The target is a spore coat protein U domain-containing protein from Pseudomonas.

Target sequence: MKTFFALSLTSLILATGEASAACTNITNTYSGTVPANSYVIAQGPFTVTGANGCRQANISSTIAPIGAGAPPKLFIDRLTGSAWTEVSGGTGRTASALGQLGTYRVRHVNNLNVSRQYSGTTRYGK

Starting nanobody, numbered sequentially along the chain: QLQLVETGGGLVKPGGSLRLSCVVSGFLDNKYPMAWVRQAPGKELEWVSTIDPSGTNTQYEDSVRGRFTISTDNAKNTLYLQMSSLKPEDTAVYYCARDRYDSERRLYSLTPWGQGTQVTVSS

A model of the two together, with the target as the first chain:
């Protein structure tokens, strides 16, 4: 807008090229089975870094049963060293995490003595 | 009790292939997932791939998806990582481990780790 002369037209073009890598929202929908007294990693790991234009981790996940009864428990974990720290989840059908950049996953846990089928959706930016 | 030995690393040119093996010298736990992780010099540990006990549910870090394939051969108590289209950024020590609940720490973790096998991708 400012600047006259031809001086800064190249600079203005470069400035409009400042579109950094945008934090792209990814949505995955899936189904599966958690064996009796076991768990599965339903999504991930996936890594959220500033290099992809993401300012923070923003993850949401849902689970629904297939068939009768409650679905498996739903958790979101963050990797710290070699350990997975639970950052969200429990007995509800949704879990979300808004926080530090890092490596995350979605874990489904079945504490019943029979297998449990589920469907789910996970959204995250990366 | 459980011991994991990784082999199959080496020096390979970009675009090349390697197959890593993890021989389990005990009972291969068929209740918990197995994983490959890697650590490049001066970098944090990076998760690479996981396979569930059935051998059919696999997960991959985005940077290796489509290039790496995790599998098991239960008759040989062996976990594999087939790597293709290798890039210099794949250079690391690769480890196998179980992903399981640690009741003393009250968290899930990747244990036990083997000694690792070096993969170097260089022209």
């Amino acid at each position: 807008m400012k600047t006259f002369f031809a001086l800064s037209l190249t600079s203005l073009i470069l400035a409009t090229g400042e579109a950094s890598a945008a934090c792209t929202n990814i949505t995955n929908t899936y189904s599966g089975t958690v064996p009796a007294n076991s768990y599965v990693i339903a999504q991930g790991p996936f890594t959220v870094t500033g290099a992809n234009g993401c300012r923070q981790a923003n993850i949401s996940s849902t689970i629904a049963p297939i068939g009768a009864g409650a679905p498996p428990k739903l958790f979101i974990d963050r990797l710290t060293g070699s350990a997975w720290t639970e950052v969200s989840g429990g007995t509800g059908r949704t879990a979300s995490a808004l926080g530090q950049l890092g490596t995350y996953r979605v874990r489904h846990v079945n504490n019943l003595n029979v297998s449990r089928q589920y469907s789910g959706t996970t959204r995250y930016g990366k | 009790q459980l011991q994991l030995v990784e082999t199959g690393g080496g020096l390979v040119k970009p675009g090349g292939s390697l197959r890593l093996s993890c021989v389990v010298s005990g009972f291969l736990d068929n209740k918990y997932p197995m994983a490959w992780v890697r650590q490049a010099p001066g970098k944090e540990l990076e998760w690479v791939s996981t396979i569930d006990p059935s051998g059919t549910n696999t997960q991959y870090e985005d940077s290796v998806r489509g290039r790496f394939t995790i599998s098991t051969d239960n008759a040989k108590n062996t976990l594999y990582l087939q790597m293709s289209s290798l890039k210099p950024e794949d250079t690391a020590v690769y480890y196998c481990a179980r992903d399981r609940y640690d009741s003393e720490r009250r968290l899930y973790s990747l244990t036990p780790w083997g000694q690792g096998t070096q993969v170097t991708v260089s022209s």

All structures and binding outcomes here are computed predictions, not measurements.

The first mutant changes Ser109 to Asn in the nanobody's CDR3 loop, and the modelled interaction stays about as strong. Serine rests against the target's Ala83, whereas asparagine hydrogen bonds to neighboring Ser82. Neither this trade nor new framework contacts bring a net benefit, so the starting design remains the parent.

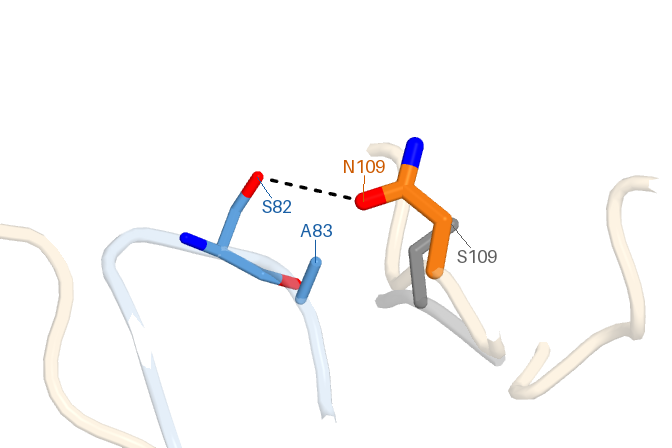
Ser109 to Asn beside target Ser82 and Ala83, with the old side chain in gray, the new one in orange and target residues in blue. Each close-up shows one of several predicted models, with close polar atoms joined by dashes; the text follows the consensus of the predictions, so the two can differ.

Next come Gln59 to Tyr in CDR2 and Ser109 to Leu, which together outperform the parent in silico by a wide margin. Tyrosine extends position 59's contact from the target's Gly44 to Pro45, while leucine puts a larger nonpolar surface against target Ala83. Framework Trp47 also reaches target Thr103, although binder Asp99 loses its hydrogen bonds to target Tyr39. Either mutation could explain the gain, and both carry forward.

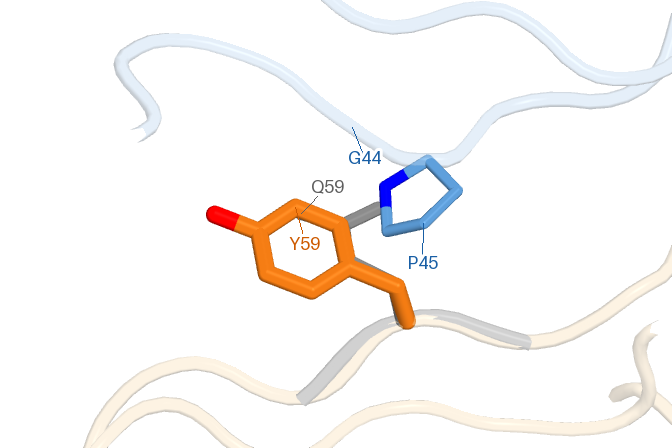
Gln59 to Tyr near target Gly44 and Pro45, with the old binder superimposed on the new pose.

Leu110 to Asn, in CDR3, is predicted to be severely damaging. The leucine touches the target's Leu79, and its backbone hydrogen bonds to that of target Ser82. With asparagine, the nanobody cannot be placed reliably on the target. The two side chains are similar in size, which suggests that leucine's hydrophobic character is what matters. The parent keeps it.

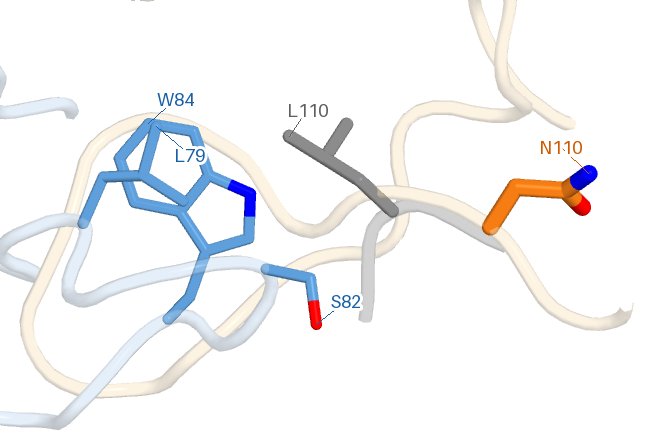
Leu110 to Asn, overlaid on the parent's pose, with target Leu79, Ser82 and Trp84.

With Pro33 to Ile in CDR1 and Asp99 to Glu in CDR3, the modelled interaction gets much weaker. Proline only grazes target Ile41, and isoleucine leans on target Tyr39. Glutamate preserves aspartate's salt bridge to target Arg105, but exchanges the contacts with target Trp84 for a hydrogen bond to Tyr39. Its extra length may fit poorly, though the isoleucine could also be responsible. Neither is kept.

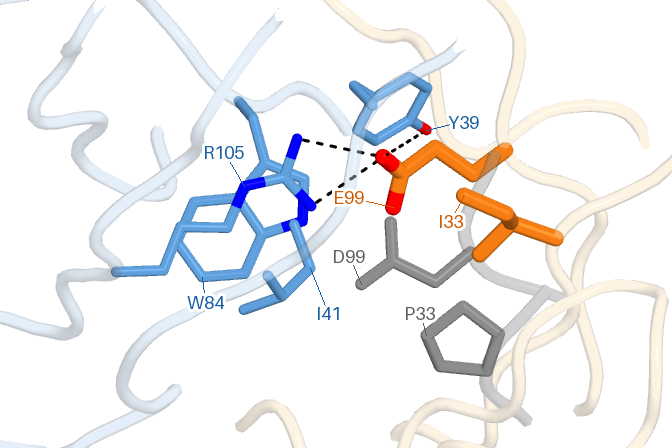
Asp99 to Glu and Pro33 to Ile among target Tyr39, Ile41, Trp84 and Arg105.

Pairing Pro33 to Asn with Tyr108 to Ser is predicted to destabilize the complex greatly, and the parent stands. No dependable binding geometry emerges for this mutant. In the parent, Tyr108 of CDR3 nestles against the target's Tyr39, Trp84 and Arg107 and hydrogen bonds to that arginine. Serine is too small to cover this surface, a plausible cause, though the change at position 33 may contribute.

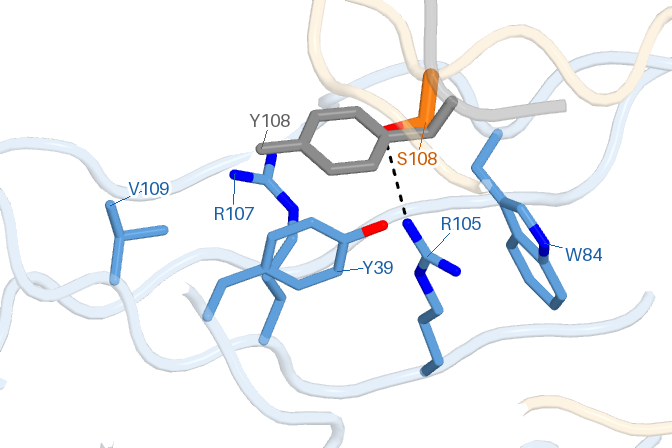
Tyr108 to Ser with target Tyr39, Trp84, Arg105, Arg107 and Val109.

Two CDR1 mutations, Asp29 to Leu and Pro33 to Tyr, are predicted to be advantageous together. Position 29 makes no lasting target contact before or after. Tyr33, however, lies along the target strand of Tyr39, Val40 and Ile41 and hydrogen bonds to the Ile41 backbone, while the binder's Tyr32 and Tyr101 let go of that Tyr39. The new ring looks the likelier contributor, but the pair is tested as one, and both join the parent.

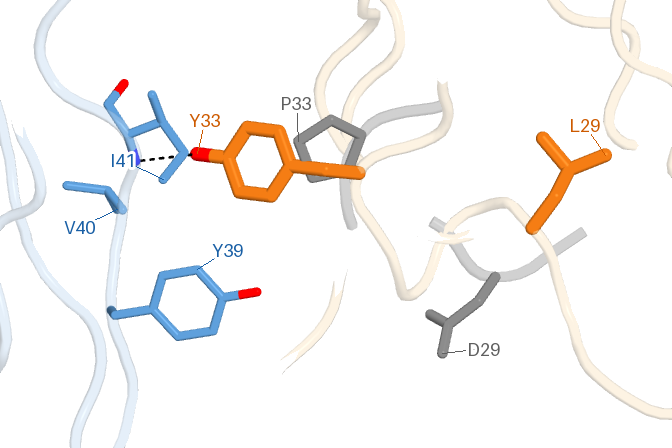
Pro33 to Tyr and Asp29 to Leu, shown with target Tyr39, Val40 and Ile41.

A mutant combining Tyr59 to Asn with Tyr108 to Ala badly underperforms in silico and is dropped. Asn59 replaces packing against target Gly44 and Pro45 with a hydrogen bond to the glycine's backbone. Ala108 still touches target Trp84 and keeps the backbone hydrogen bond to it, but cannot reach target Tyr39 or Arg107. With two aromatic rings removed at once, the cost cannot be assigned to either.

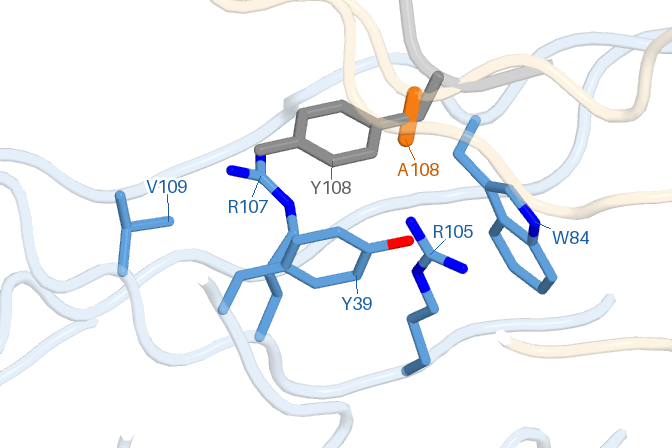
Tyr108 to Ala facing target Tyr39, Trp84, Arg105, Arg107 and Val109.

Tyr108 to Asp plus Leu110 to Ser makes the modelled interaction far weaker. An acid might seem a natural partner for the target's Arg107, yet the prediction settles on no trustworthy arrangement of the two proteins. Both mutations replace a substantial packing side chain with a short polar one, probably stripping CDR3 of much of its hold. The parent is unchanged.

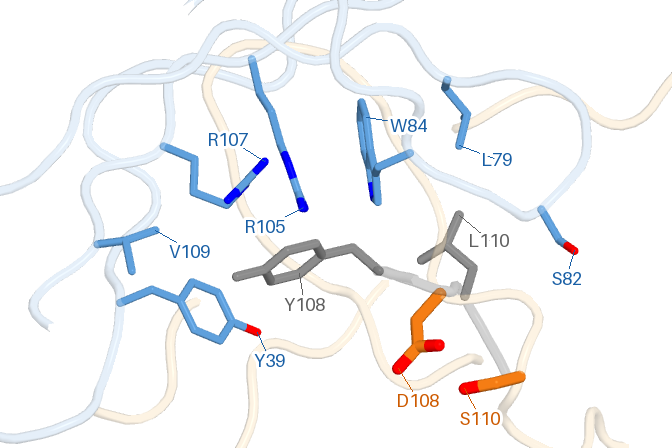
Tyr108 to Asp and Leu110 to Ser, overlaid on the parent's pose, near target Tyr39, Leu79, Ser82, Trp84 and Arg107.

Tyr59 to Gln, a return to the starting residue, is predicted to stabilize the complex and becomes part of the parent. Glutamine keeps the contact with target Gly44 and gives up Pro45, so the contacts do not explain the improvement. The result does suggest that Leu109 drove the earlier gain it shared with Tyr59, although CDR1 has changed in the meantime.

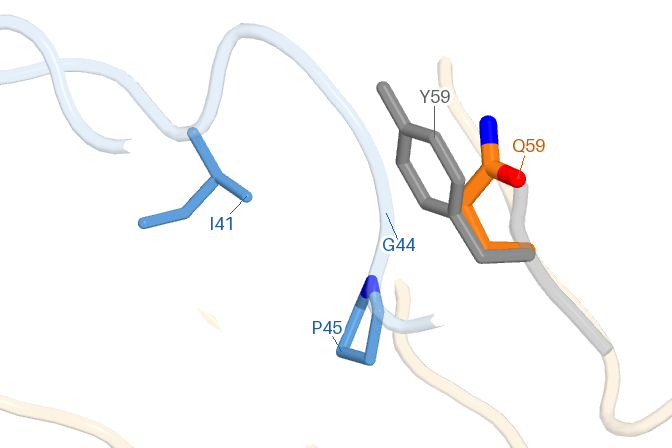
Tyr59 to Gln next to target Ile41, Gly44 and Pro45.

On its own, Tyr33 to Asn underperforms this parent in silico. Asparagine still touches the target's Tyr39 and Ile41, but its hydrogen bond goes to the backbone of Tyr39 instead of Ile41. The nanobody shifts, gaining framework contacts around target Thr47 while its Trp47, Thr50 and Gln59 each lose a contact. Tyrosine's longer reach may let it engage this strand without displacing the rest of the binder, and it stays.

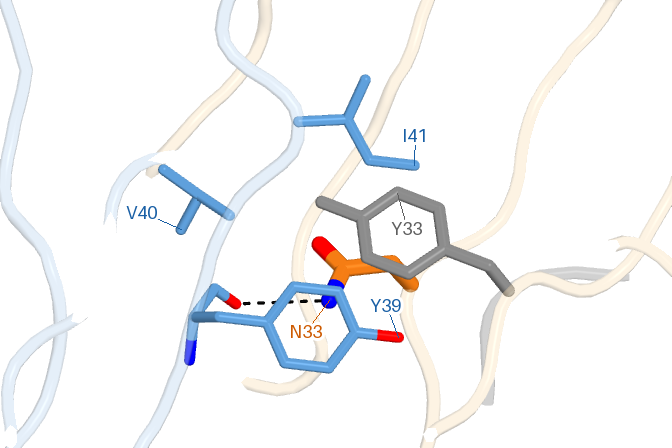
Tyr33 to Asn alongside target Tyr39, Val40 and Ile41.

Changing Leu110 to Arg is predicted to be highly destabilizing. Arginine finds no steady partner, so both the packing against target Leu79 and the backbone bond to target Ser82 disappear. The binder moves, and its Tyr108 separates from target Tyr39. A long, charged side chain appears unable to substitute at this hydrophobic spot, and the mutant is set aside.

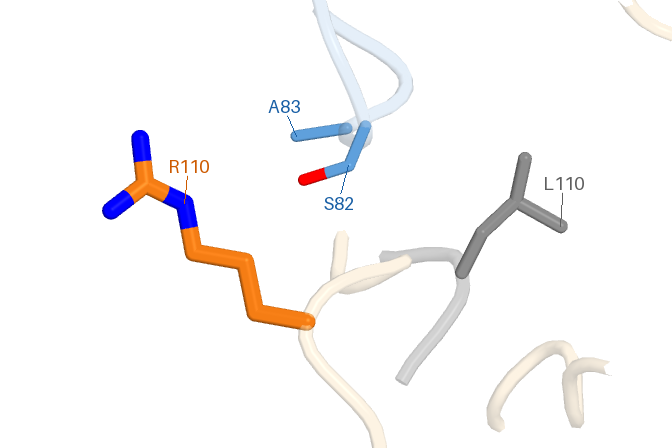
Leu110 to Arg near target Ser82 and Ala83, with the old binder superimposed on the new pose.

When Leu110 to Ser is tried alone, the modelled interaction again gets much weaker, and the nanobody's placement becomes uncertain. Serine could in principle make the same backbone bond to target Ser82, so that bond may depend on a nonpolar side chain holding the loop against target Leu79. The parent retains leucine.

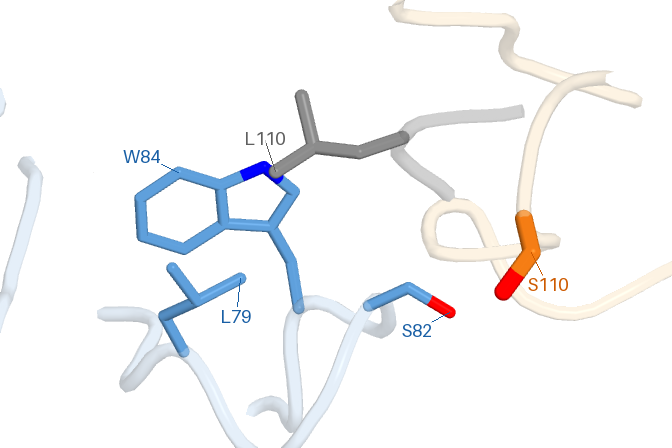
Leu110 to Ser, overlaid on the parent's pose, with target Leu79, Ser82 and Trp84.

The double mutation of Tyr33 to Phe and Leu110 to Phe is predicted to be very damaging. Phe33 still lies along the target strand but lacks the hydroxyl that bonds to the backbone of its Ile41. Phe110 keeps the bond to target Ser82 and touches target Leu79 and Trp84, yet the binder as a whole is displaced. The missing hydroxyl, the bulkier ring at 110 or both could be at fault, and neither mutation carries forward.

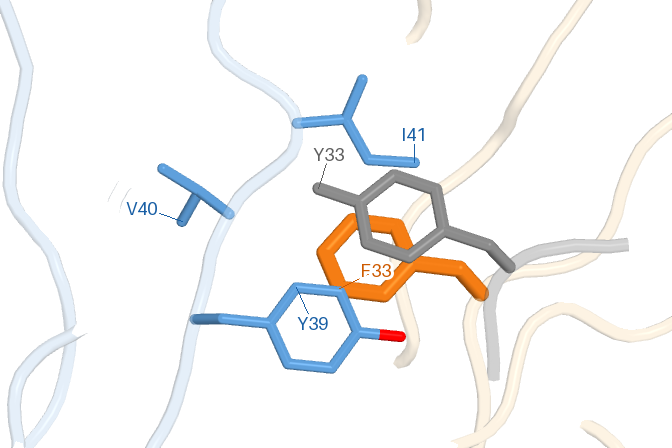
Tyr33 to Phe against target Tyr39, Val40 and Ile41.

Tyr108 to Ala, now as a single mutation, falls far short of the parent in silico and is discarded. The backbone hydrogen bond to target Trp84 survives, but the ring's contacts with target Tyr39 and Arg107 are gone. The binder's Tyr101 picks up a contact with that arginine without making up the difference. This isolates the importance of the Tyr108 side chain, since backbone pairing alone appears insufficient.

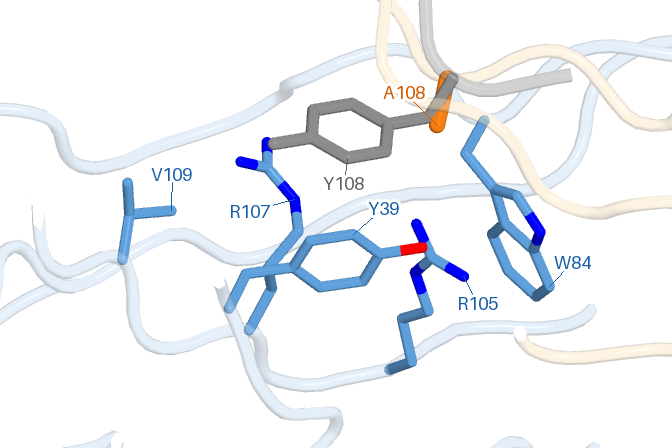
Tyr108 to Ala amid target Tyr39, Trp84, Arg105, Arg107 and Val109.

Leu109 to Met together with Leu110 to Ile is predicted to be tolerated, with little change either way. Methionine maintains the contact with target Ala83. Isoleucine touches target Leu79 and Trp84 and preserves the backbone bond to target Ser82. Binder Tyr108 loses its hydrogen bond to target Arg107, hinting that its packing matters more than that bond. Similar hydrophobic residues seem able to stand in here, but with no clear gain the parent stays.

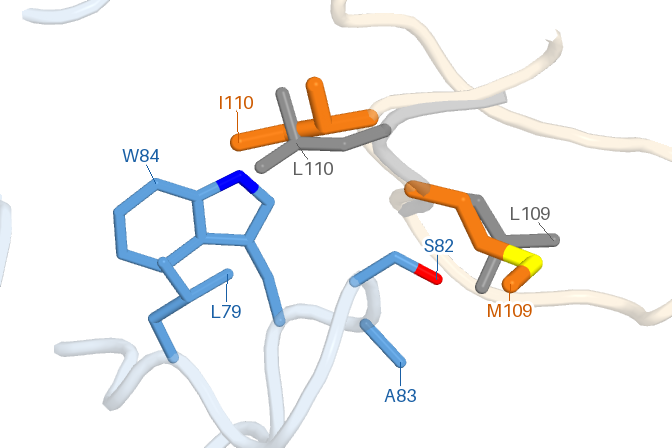
Leu110 to Ile and Leu109 to Met beside target Leu79, Ser82, Ala83 and Trp84.

Combining Tyr33 to Asn with Tyr108 to Ala sharply weakens the modelled interaction. Asn33 holds on to target Tyr39 but loses Ile41, and Ala108 is left with only target Trp84. The nanobody repositions and brings CDR2 against target Val40, but these new contacts do not rescue two individually unfavorable mutations. The parent keeps both tyrosines.

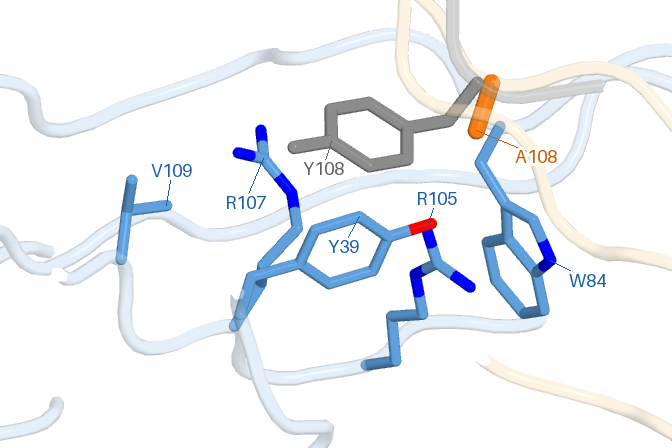
Tyr108 to Ala, shown with target Tyr39, Trp84, Arg105, Arg107 and Val109.

Tyr108 to Glu with Leu110 to Tyr is predicted to destabilize the complex severely. Glu108 forms salt bridges with the target's Arg105 and Arg107, but loses target Tyr39 and sits near the negative charge of target Asp77. Tyr110 retains leucine's contacts and adds packing and a hydrogen bond to target Trp84. Charge repulsion, the lost ring at 108 or excess bulk at 110 may outweigh these attractive additions, and the pair is not kept.

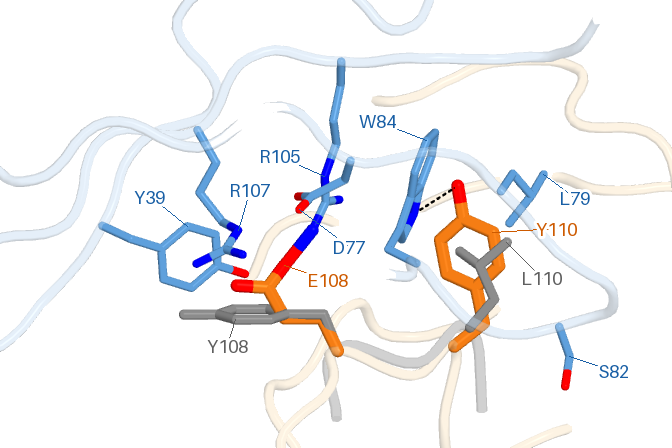
Tyr108 to Glu and Leu110 to Tyr among target Tyr39, Asp77, Leu79, Ser82, Trp84, Arg105 and Arg107.

The best design overall carries Asp29 to Leu, Pro33 to Tyr and Ser109 to Leu, with position 59 back at glutamine. It far outperforms the starting nanobody in silico, and its interface is predicted with confidence.

Final sequence: QLQLVETGGGLVKPGGSLRLSCVVSGFLLNKYYMAWVRQAPGKELEWVSTIDPSGTNTQYEDSVRGRFTISTDNAKNTLYLQMSSLKPEDTAVYYCARDRYDSERRLYLLTPWGQGTQVTVSS

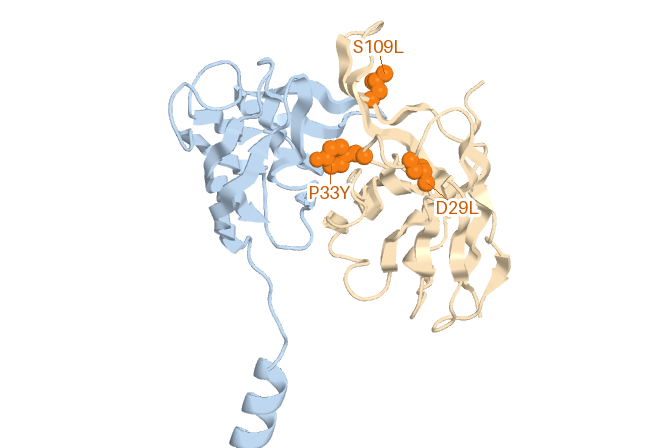
The final complex, with the target in pale blue, the binder in pale orange and side chains that differ from the start as orange spheres.

Against this target, the predictions favor a CDR3 that pairs its backbone with the target's Ser82 and Trp84 and supports those bonds with well-fitted side chains. Binder position 108 calls for tyrosine, spanning target Tyr39, Trp84 and Arg107. Position 109 suits leucine or methionine over target Ala83, and position 110 suits a medium aliphatic residue, leucine or isoleucine, against target Leu79.

Around that core, the models prefer tyrosine at binder position 33, where it can both pack against the strand and hydrogen bond to the backbone of target Ile41, and glutamine over tyrosine at 59. The best design also retains salt bridges from its Asp99 to target Arg105 and its Asp62 to target Lys126, along with framework packing from Trp47 and Trp113, though none of these is tested alone.

The predictions argue against shrinking the binder's Tyr108, placing polar or charged residues at 110, and using asparagine at 33. Acids at 108, aromatic rings at 110 and glutamate at 99 also deserve caution, although they appear only in double mutants. Extra hydrogen bonds or salt bridges are no guarantee of stronger predicted binding when they come at the expense of the central packing.